# Swapping side chains on a minibinder for a YmaF family protein

An isoleucine on a strand of this target, a YmaF family protein from Eubacteriales, offers a binder both a greasy side chain to lean on and a backbone open to hydrogen bonding. Our 80-residue minibinder starts out using both. All structures and outcomes here are computed, so however believable they seem, none has been measured.

Target sequence: MNEDIKKPCHPKQHVHEVTGSVKIAGCCEYAHNHRFATVSSEAIPCDGTHVHEVKFQTDSCNGHTHEFCGTSSPAIDVGCGKHVHLIKGCTSMDAGHKHDFIVATLIENPVCD

Starting binder: SEEEELFIRALVAIAKNSKDGKKHLEKFDSIDLSDKEKVRKVVEEVDIEEDLREALLNFFRNEDPEQARGFIRTILRAIN

Here is the predicted structure of the unmutated complex.
Amino acid sequence: MNEDIKKPCHPKQHVHEVTGSVKIAGCCEYAHNHRFATVSSEAIPCDGTHVHEVKFQTDSCNGHTHEFCGTSSPAIDVGCGKHVHLIKGCTSMDAGHKHDFIVATLIENPVCD
Amino acid sequence: SEEEELFIRALVAIAKNSKDGKKHLEKFDSIDLSDKEKVRKVVEEVDIEEDLREALLNFFRNEDPEQARGFIRTILRAIN
Repeated sequence: MNEDIKKPCHPKQHVHEVTGSVKIAGCCEYAHNHRFATVSSEAIPCDGTHVHEVKFQTDSCNGHTHEFCGTSSPAIDVGCGKHVHLIKGCTSMDAGHKHDFIVATLIENPVCD
Repeated sequence: SEEEELFIRALVAIAKNSKDGKKHLEKFDSIDLSDKEKVRKVVEEVDIEEDLREALLNFFRNEDPEQARGFIRTILRAIN
């Protein structure tokens, strides 16, 4: 144990904004996509790094929406002490189809005093 | 995935190029990413390792433009 165990200086909990669009699905005149914007869960410790749970409902297109619930990649450093996460997945089945997507979160916005 | 992570690392490597790094990322954000010749020309202008250059080209070829633009904008925000 080192002397830093009692200090308040440790990584603060944080969340990430997650905005993006799902890939196009559907054929011909029915080809479409959806947009989403959400905020992740707080950090979940995982093997020397962390992940986040991500959950969203897309916007409505052609009278329907889709949902997603899943876990991000571990943190990916992007310099200057900042990081992002990847989410790659597939939405719920709605209106007879799904949409694949990949998105990177925005950098963290830690609650730090 | 490894391909998306390599793309992010390539974008970060471009940003760290002190000569024109941020300018190159802004150029990606300003062009039509579905125009593969314009994308190729911008990729040729950046000074990065060949494996990262190939990762850029592969990602732009395999993903739709809106997905790629999202990643570019994420990295631009990270370096501001």

That isoleucine is I102. It shares a hydrophobic surface with target I76, V78, L86 and A104, with K23 and K88 supplying positive charge nearby. The binder meets this surface mainly through helices 1 and 5. Each step makes one or more swaps in the parent, the best design so far, and is judged against it.

## Step 1: E5K

Problem: What does E5K, a charge reversal in helix 1, do?

Solution: It is predicted to be very damaging. Binder E5 rests against target I76, whereas the variant cannot be placed reliably on the target. A positive charge may be unwelcome on this lysine-bearing surface, though the I76 contact alone does not explain the loss. The parent stays.

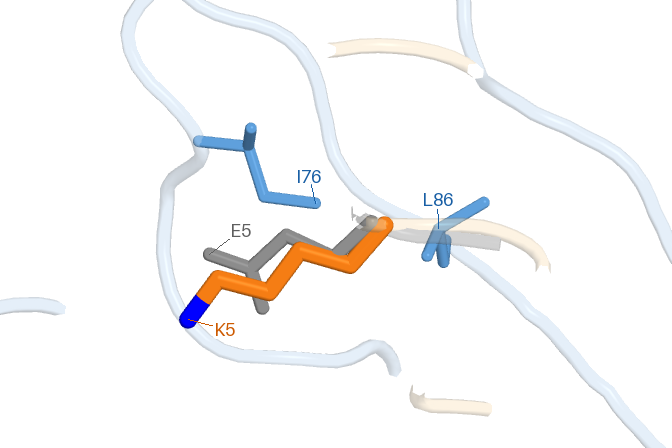
E5K overlaid on the parent's pose, with the old side chain gray, the new one orange, and target I76 and L86 blue. Here and below, any dashes link polar atoms that lie close in one sampled model; the discussion ignores those that don't recur across predictions.

## Step 2: Q67M

Problem: How does Q67M in helix 5 fare?

Solution: The variant is far less likely to bind, by the model, and is dropped. Binder Q67 hydrogen-bonds to the backbone of target S21 and I102 while touching K23 and I102. Methionine has similar reach but no amide, which probably explains why no dependable binding arrangement emerges.

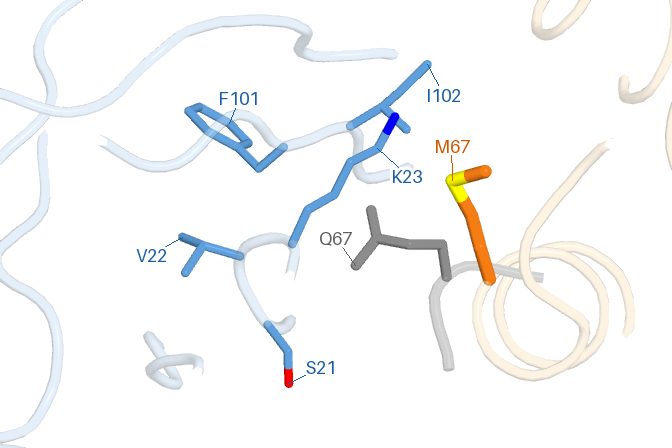
Q67M beside target S21, V22, K23, F101 and I102.

## Step 3: D64E

Problem: D64E lengthens an acidic loop residue by one carbon. Does that matter?

Solution: It comes out far ahead in the prediction. Binder D64 only grazes target K23 and I24, but E64 settles against both and hydrogen-bonds to the I24 backbone. Binder E66 also gains contact with target S21. The extra reach seems to bring the same charge within bonding distance. D64E is carried forward.

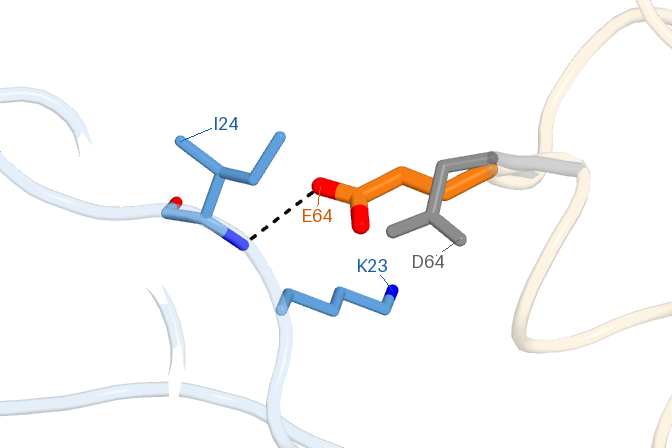
D64E beside target K23 and I24.

## Step 4: K16R/T74N/A78S

Problem: What follows from K16R in helix 1 together with T74N/A78S in helix 5?

Solution: The set is expected to help. Binder K16 has no lasting contact, while R16 hydrogen-bonds to the backbone of target V78 and lies against G79 and C80. Where T74 only skims the surface, N74 bonds to target T19 and the backbones of T19 and A104, and touches L106. S78 trades alanine's backbone bond to target K82 for a bond to the I107 backbone, plus packing there.

Elsewhere, binder I8 shifts from target I76 to V84 and A104, and binder E66 leaves S21. The new hydrogen bonds plausibly drive the gain, but this step cannot credit any one swap. All three enter the parent.

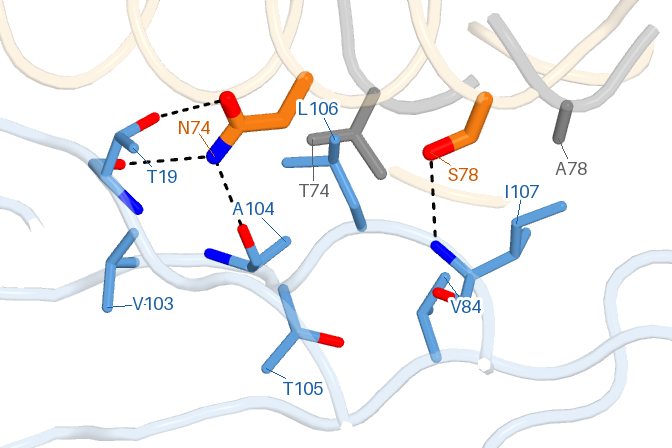
T74N/A78S with target residues including T19, A104, L106 and I107.

## Step 5: A68S

Problem: What comes of adding a hydroxyl to helix 5 with A68S?

Solution: The swap is predicted to be tolerated, with no clear gain. Neither alanine nor serine keeps steady contact with the target, so the hydroxyl presumably finds no partner there. The parent keeps A68.

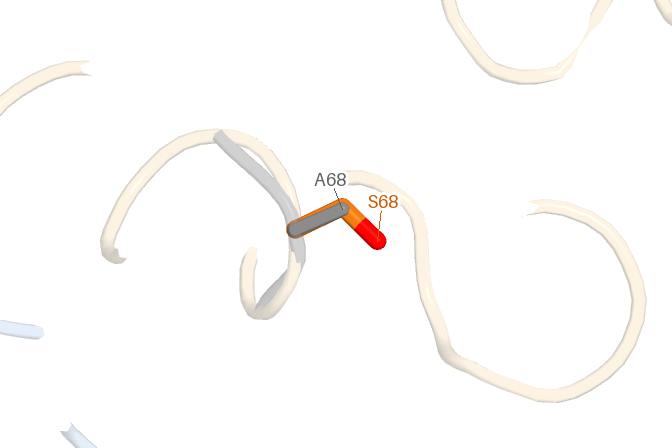
A68S, with no target residue near enough to draw.

## Step 6: F71M

Problem: F71M replaces a ring in helix 5 with a flexible chain. What is the effect?

Solution: The prediction is about level with the parent. Binder F71 covers target L86, I102, V103 and A104, while M71 reaches only I102. Binder I8 loses V84, N74 loses a bond to T19, and S78 loses its packing against I107. New packing may compensate: binder E4, I8 and F59 settle onto target K88, I76 and I102, respectively. F71 stays.

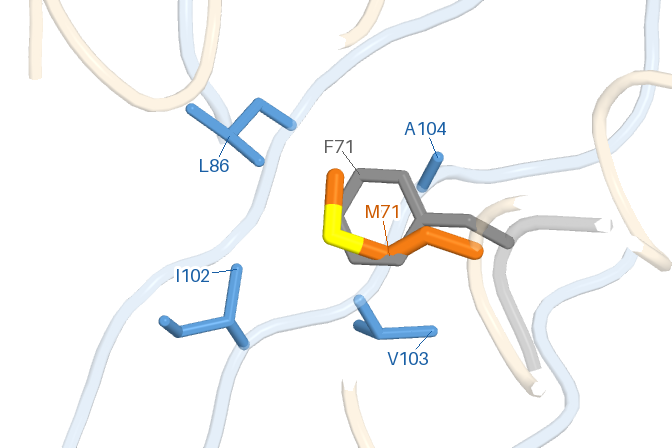
F71M against target L86, I102, V103 and A104.

## Step 7: R16E/E64L/F71Y

Problem: How does the binder respond to R16E/E64L/F71Y, spanning helix 1, a loop and helix 5?

Solution: The combination is computed to be strongly unfavorable and is discarded. No trustworthy complex emerges. Glutamate cannot donate R16's hydrogen bond to target V78, leucine cannot make E64's bond to target I24, and tyrosine brings a hydroxyl to the greasy patch around target L86. Any of these could contribute.

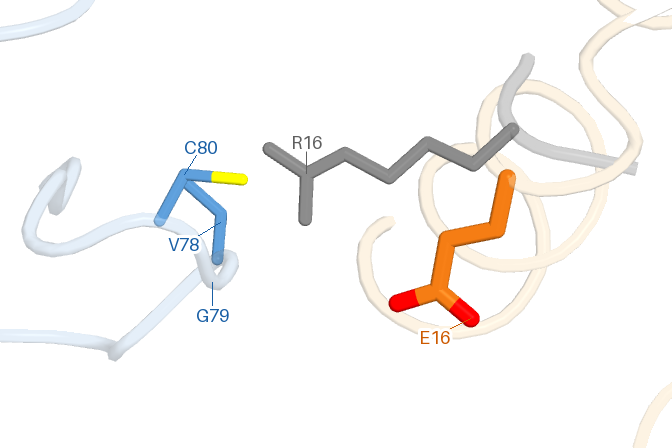
R16E overlaid on the parent's pose, near target V78, G79 and C80.

## Step 8: R16L/D51E/N74T

Problem: Where does R16L/D51E/N74T, in helices 1, 4 and 5, leave the design?

Solution: It falls far behind in the prediction, with no settled position on the target. Binder D51 has no steady contact, so suspicion falls on losing R16's bond to target V78 and N74's bonds to target T19 and A104. Leucine has no polar tip, and threonine may be too short. The parent is unchanged.

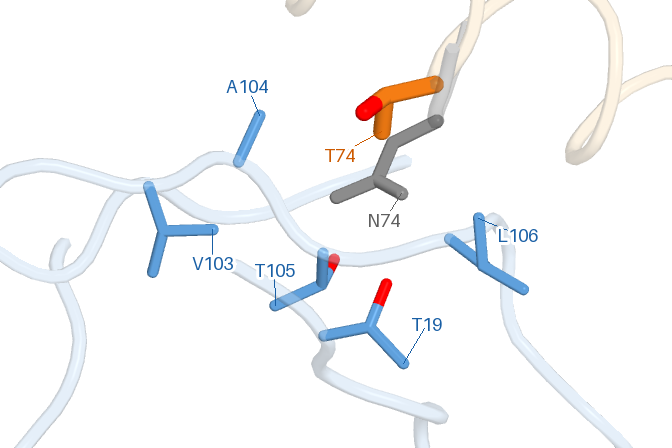
N74T near target T19, V103, A104, T105 and L106.

## Step 9: E64D/Q67W/I79R

Problem: E64D/Q67W/I79R alters helix 5 and the loops on either side. What results?

Solution: These swaps are expected to hurt badly, and none is kept. The model cannot seat the variant with confidence. Aspartate undoes the reach toward target I24, tryptophan replaces the amide bonded to target S21 and I102 with a bulky ring, and arginine puts charge where binder I79 meets target V78. Their shares of the loss cannot be separated.

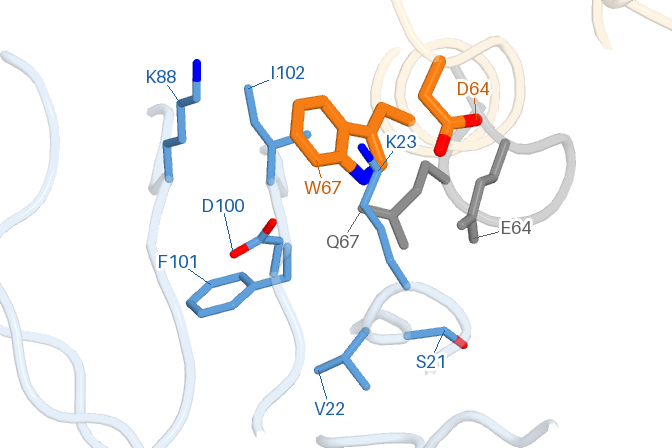
Q67W/E64D with target residues including S21, K23, K88 and I102.

## Step 10: D51E

Problem: What does D51E in helix 4 do alone?

Solution: By the model, binding is about as likely as before. Neither acid holds a contact with the target, and the parent keeps D51. This suggests that the loss in step 8 comes from R16L, N74T or both.

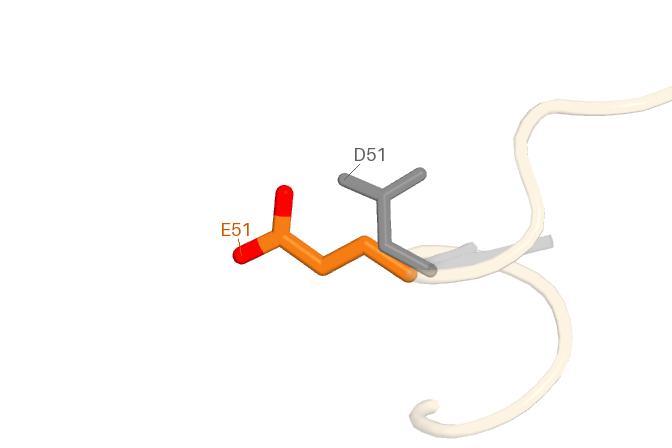
D51E, with no target residue within drawing range.

## Step 11: E5I/F71Y/S78M

Problem: What happens with E5I in helix 1 and F71Y/S78M in helix 5?

Solution: Severe damage is predicted, so the parent stands. The variant's placement is uncertain. Isoleucine removes a charge beside target I76, and methionine removes the hydroxyl next to the target's I107 backbone. F71Y again appears in a large loss, but always alongside other swaps, so its own effect is unknown.

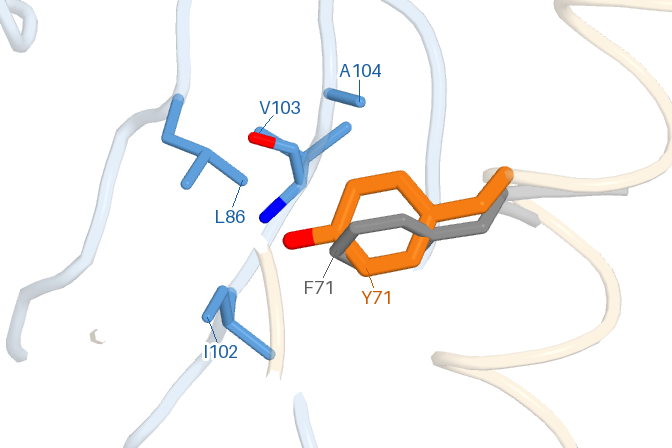
F71Y overlaid on the parent's pose, by target L86, I102, V103 and A104.

## Step 12: E5M/I8L/E66I

Problem: How do E5M/I8L in helix 1 and E66I in helix 5 play out?

Solution: Together they make binding much less likely, by the model, and are set aside. In the parent, E5 touches target I76, I8 sits on V84, L86 and A104, and E66 brushes S21 and N33. The variant has no reliable fit, perhaps because it loses two negative charges or because leucine branches differently from isoleucine.

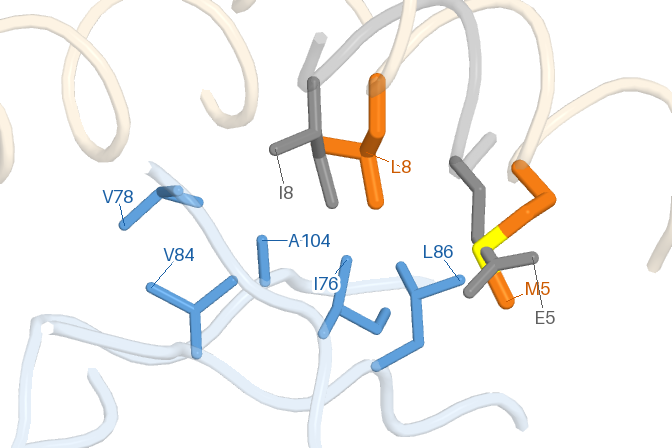
I8L/E5M near target I76, V78, V84, L86 and A104.

## Step 13: R77E

Problem: What is the effect of reversing a charge in helix 5 with R77E?

Solution: It is computed to be unfavorable. Binder R77 forms a salt bridge with target E17 and leans on L106. E77 keeps the L106 contact but loses the bridge, so the cost is probably electrostatic. R77 remains.

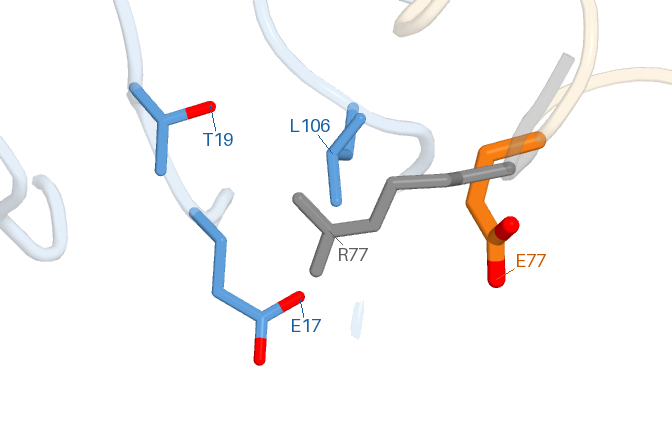
R77E beside target E17, T19 and L106.

## Step 14: E4L

Problem: E4L makes a helix 1 position hydrophobic. How does it compare?

Solution: It comes out far behind in the prediction and is dropped. Binder E4 lies along target L86 and I102 and ends in a salt bridge with K88. Leucine might suit the greasy neighbors, yet no convincing complex forms, which suggests that the charged tip matters.

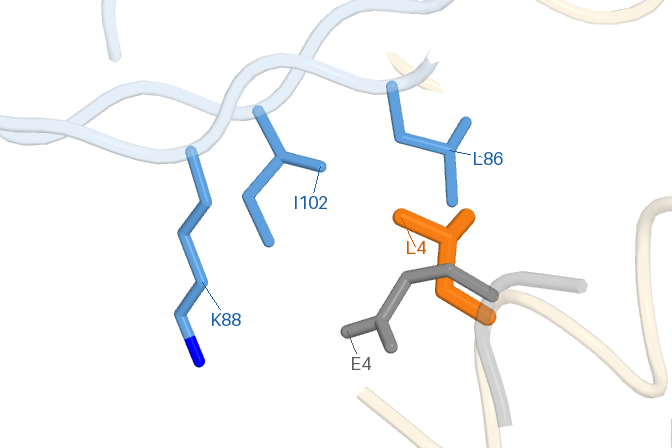
E4L beside target L86, K88 and I102.

## Step 15: I8Y/E63M/Q67M

Problem: What comes of I8Y/E63M/Q67M, in helix 1, a loop and helix 5?

Solution: The trio is expected to hurt greatly, and the parent stays. How the variant would sit is unresolved. Q67M, already very damaging in step 2, could suffice. In addition, E63M removes a salt bridge with target K23, and tyrosine may crowd target V84, L86 and A104.

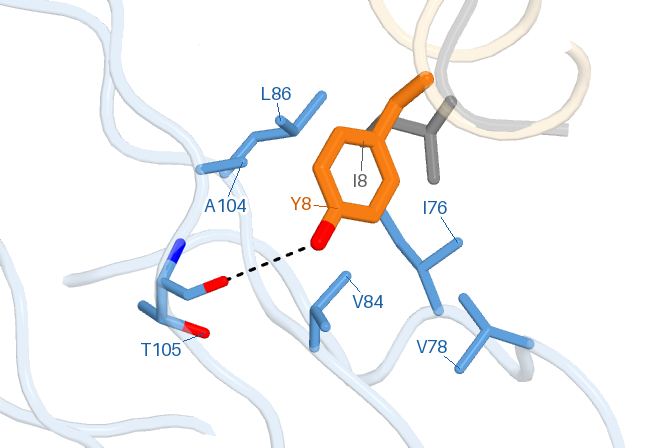
I8Y among target residues including V84, L86 and A104.

## Step 16: S78A

Problem: What happens when S78A returns this helix 5 position to alanine?

Solution: The reversal is predicted to be damaging. Binder S78 hydrogen-bonds to the backbone of target I107, whereas A78 makes only glancing contact with K82 and I107. Binder I8 also slips from target V84, L86 and A104 to I76. The hydroxyl seems to help position the binder, supporting a role for A78S in step 4. Serine is retained.

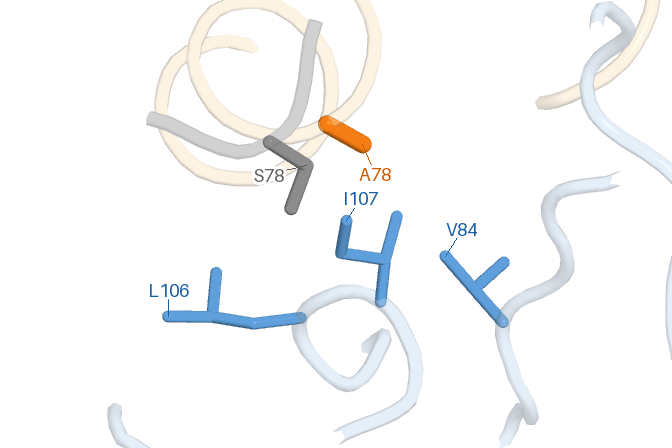
S78A near target V84, L106 and I107.

## Step 17: I8H

Problem: How does I8H in helix 1 turn out?

Solution: It is computed to be highly unfavorable and is not kept. Binder I8 nestles against target V84, L86 and A104, while the histidine variant finds no dependable placement. A flat, polar ring is probably a poor match for those nonpolar side chains.

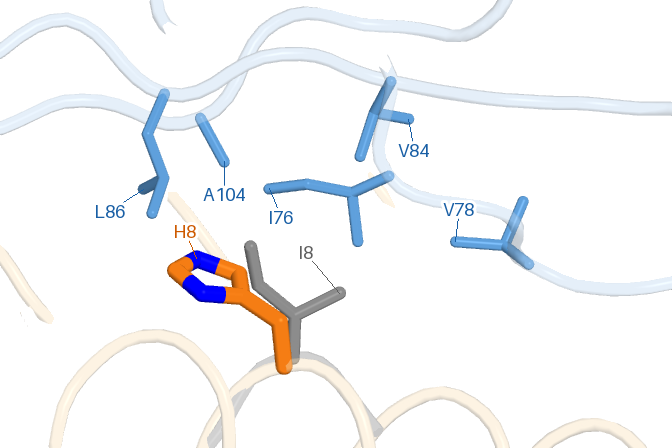
I8H overlaid on the parent's pose, among target I76, V78, V84, L86 and A104.

## The resulting design: K16R/D64E/T74N/A78S

The best design is the parent made in step 4. It is far more likely to bind than the starting design, by the model, and its interface is predicted with confidence.

Final binder: SEEEELFIRALVAIARNSKDGKKHLEKFDSIDLSDKEKVRKVVEEVDIEEDLREALLNFFRNEEPEQARGFIRNILRSIN

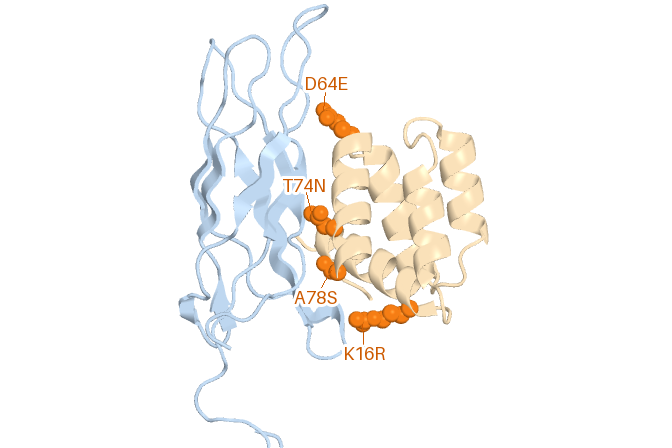
The final complex, with the target pale blue, the binder pale orange and the side chains that differ from the start as orange spheres.

## What this target wants

The predictions favor a hydrophobic center ringed by polar side chains. Binder I8 and F71 cover the patch around target L86 and A104, while V12 and I79 meet target V78. Isoleucine is the best-supported choice at position 8, and position 71 accepts phenylalanine or methionine.

Around that center, the model favors side chains able to hydrogen-bond to the target's backbone: arginine at 16, glutamate at 64, glutamine at 67, asparagine at 74 and serine at 78. Single swaps support the choices at 64, 67 and 78, while those at 16 and 74 rest on combined swaps. Complementary charge is favored too, with binder E4, E63 and R77 facing target K88, K23 and E17.

The predictions argue against trading E4 or Q67 for a hydrophobic residue, reversing the charge at 5 or 77, shortening E64, removing the S78 hydroxyl, or putting histidine at 8. Conservative swaps at 51 and 68, which make no steady target contact, are expected to change little.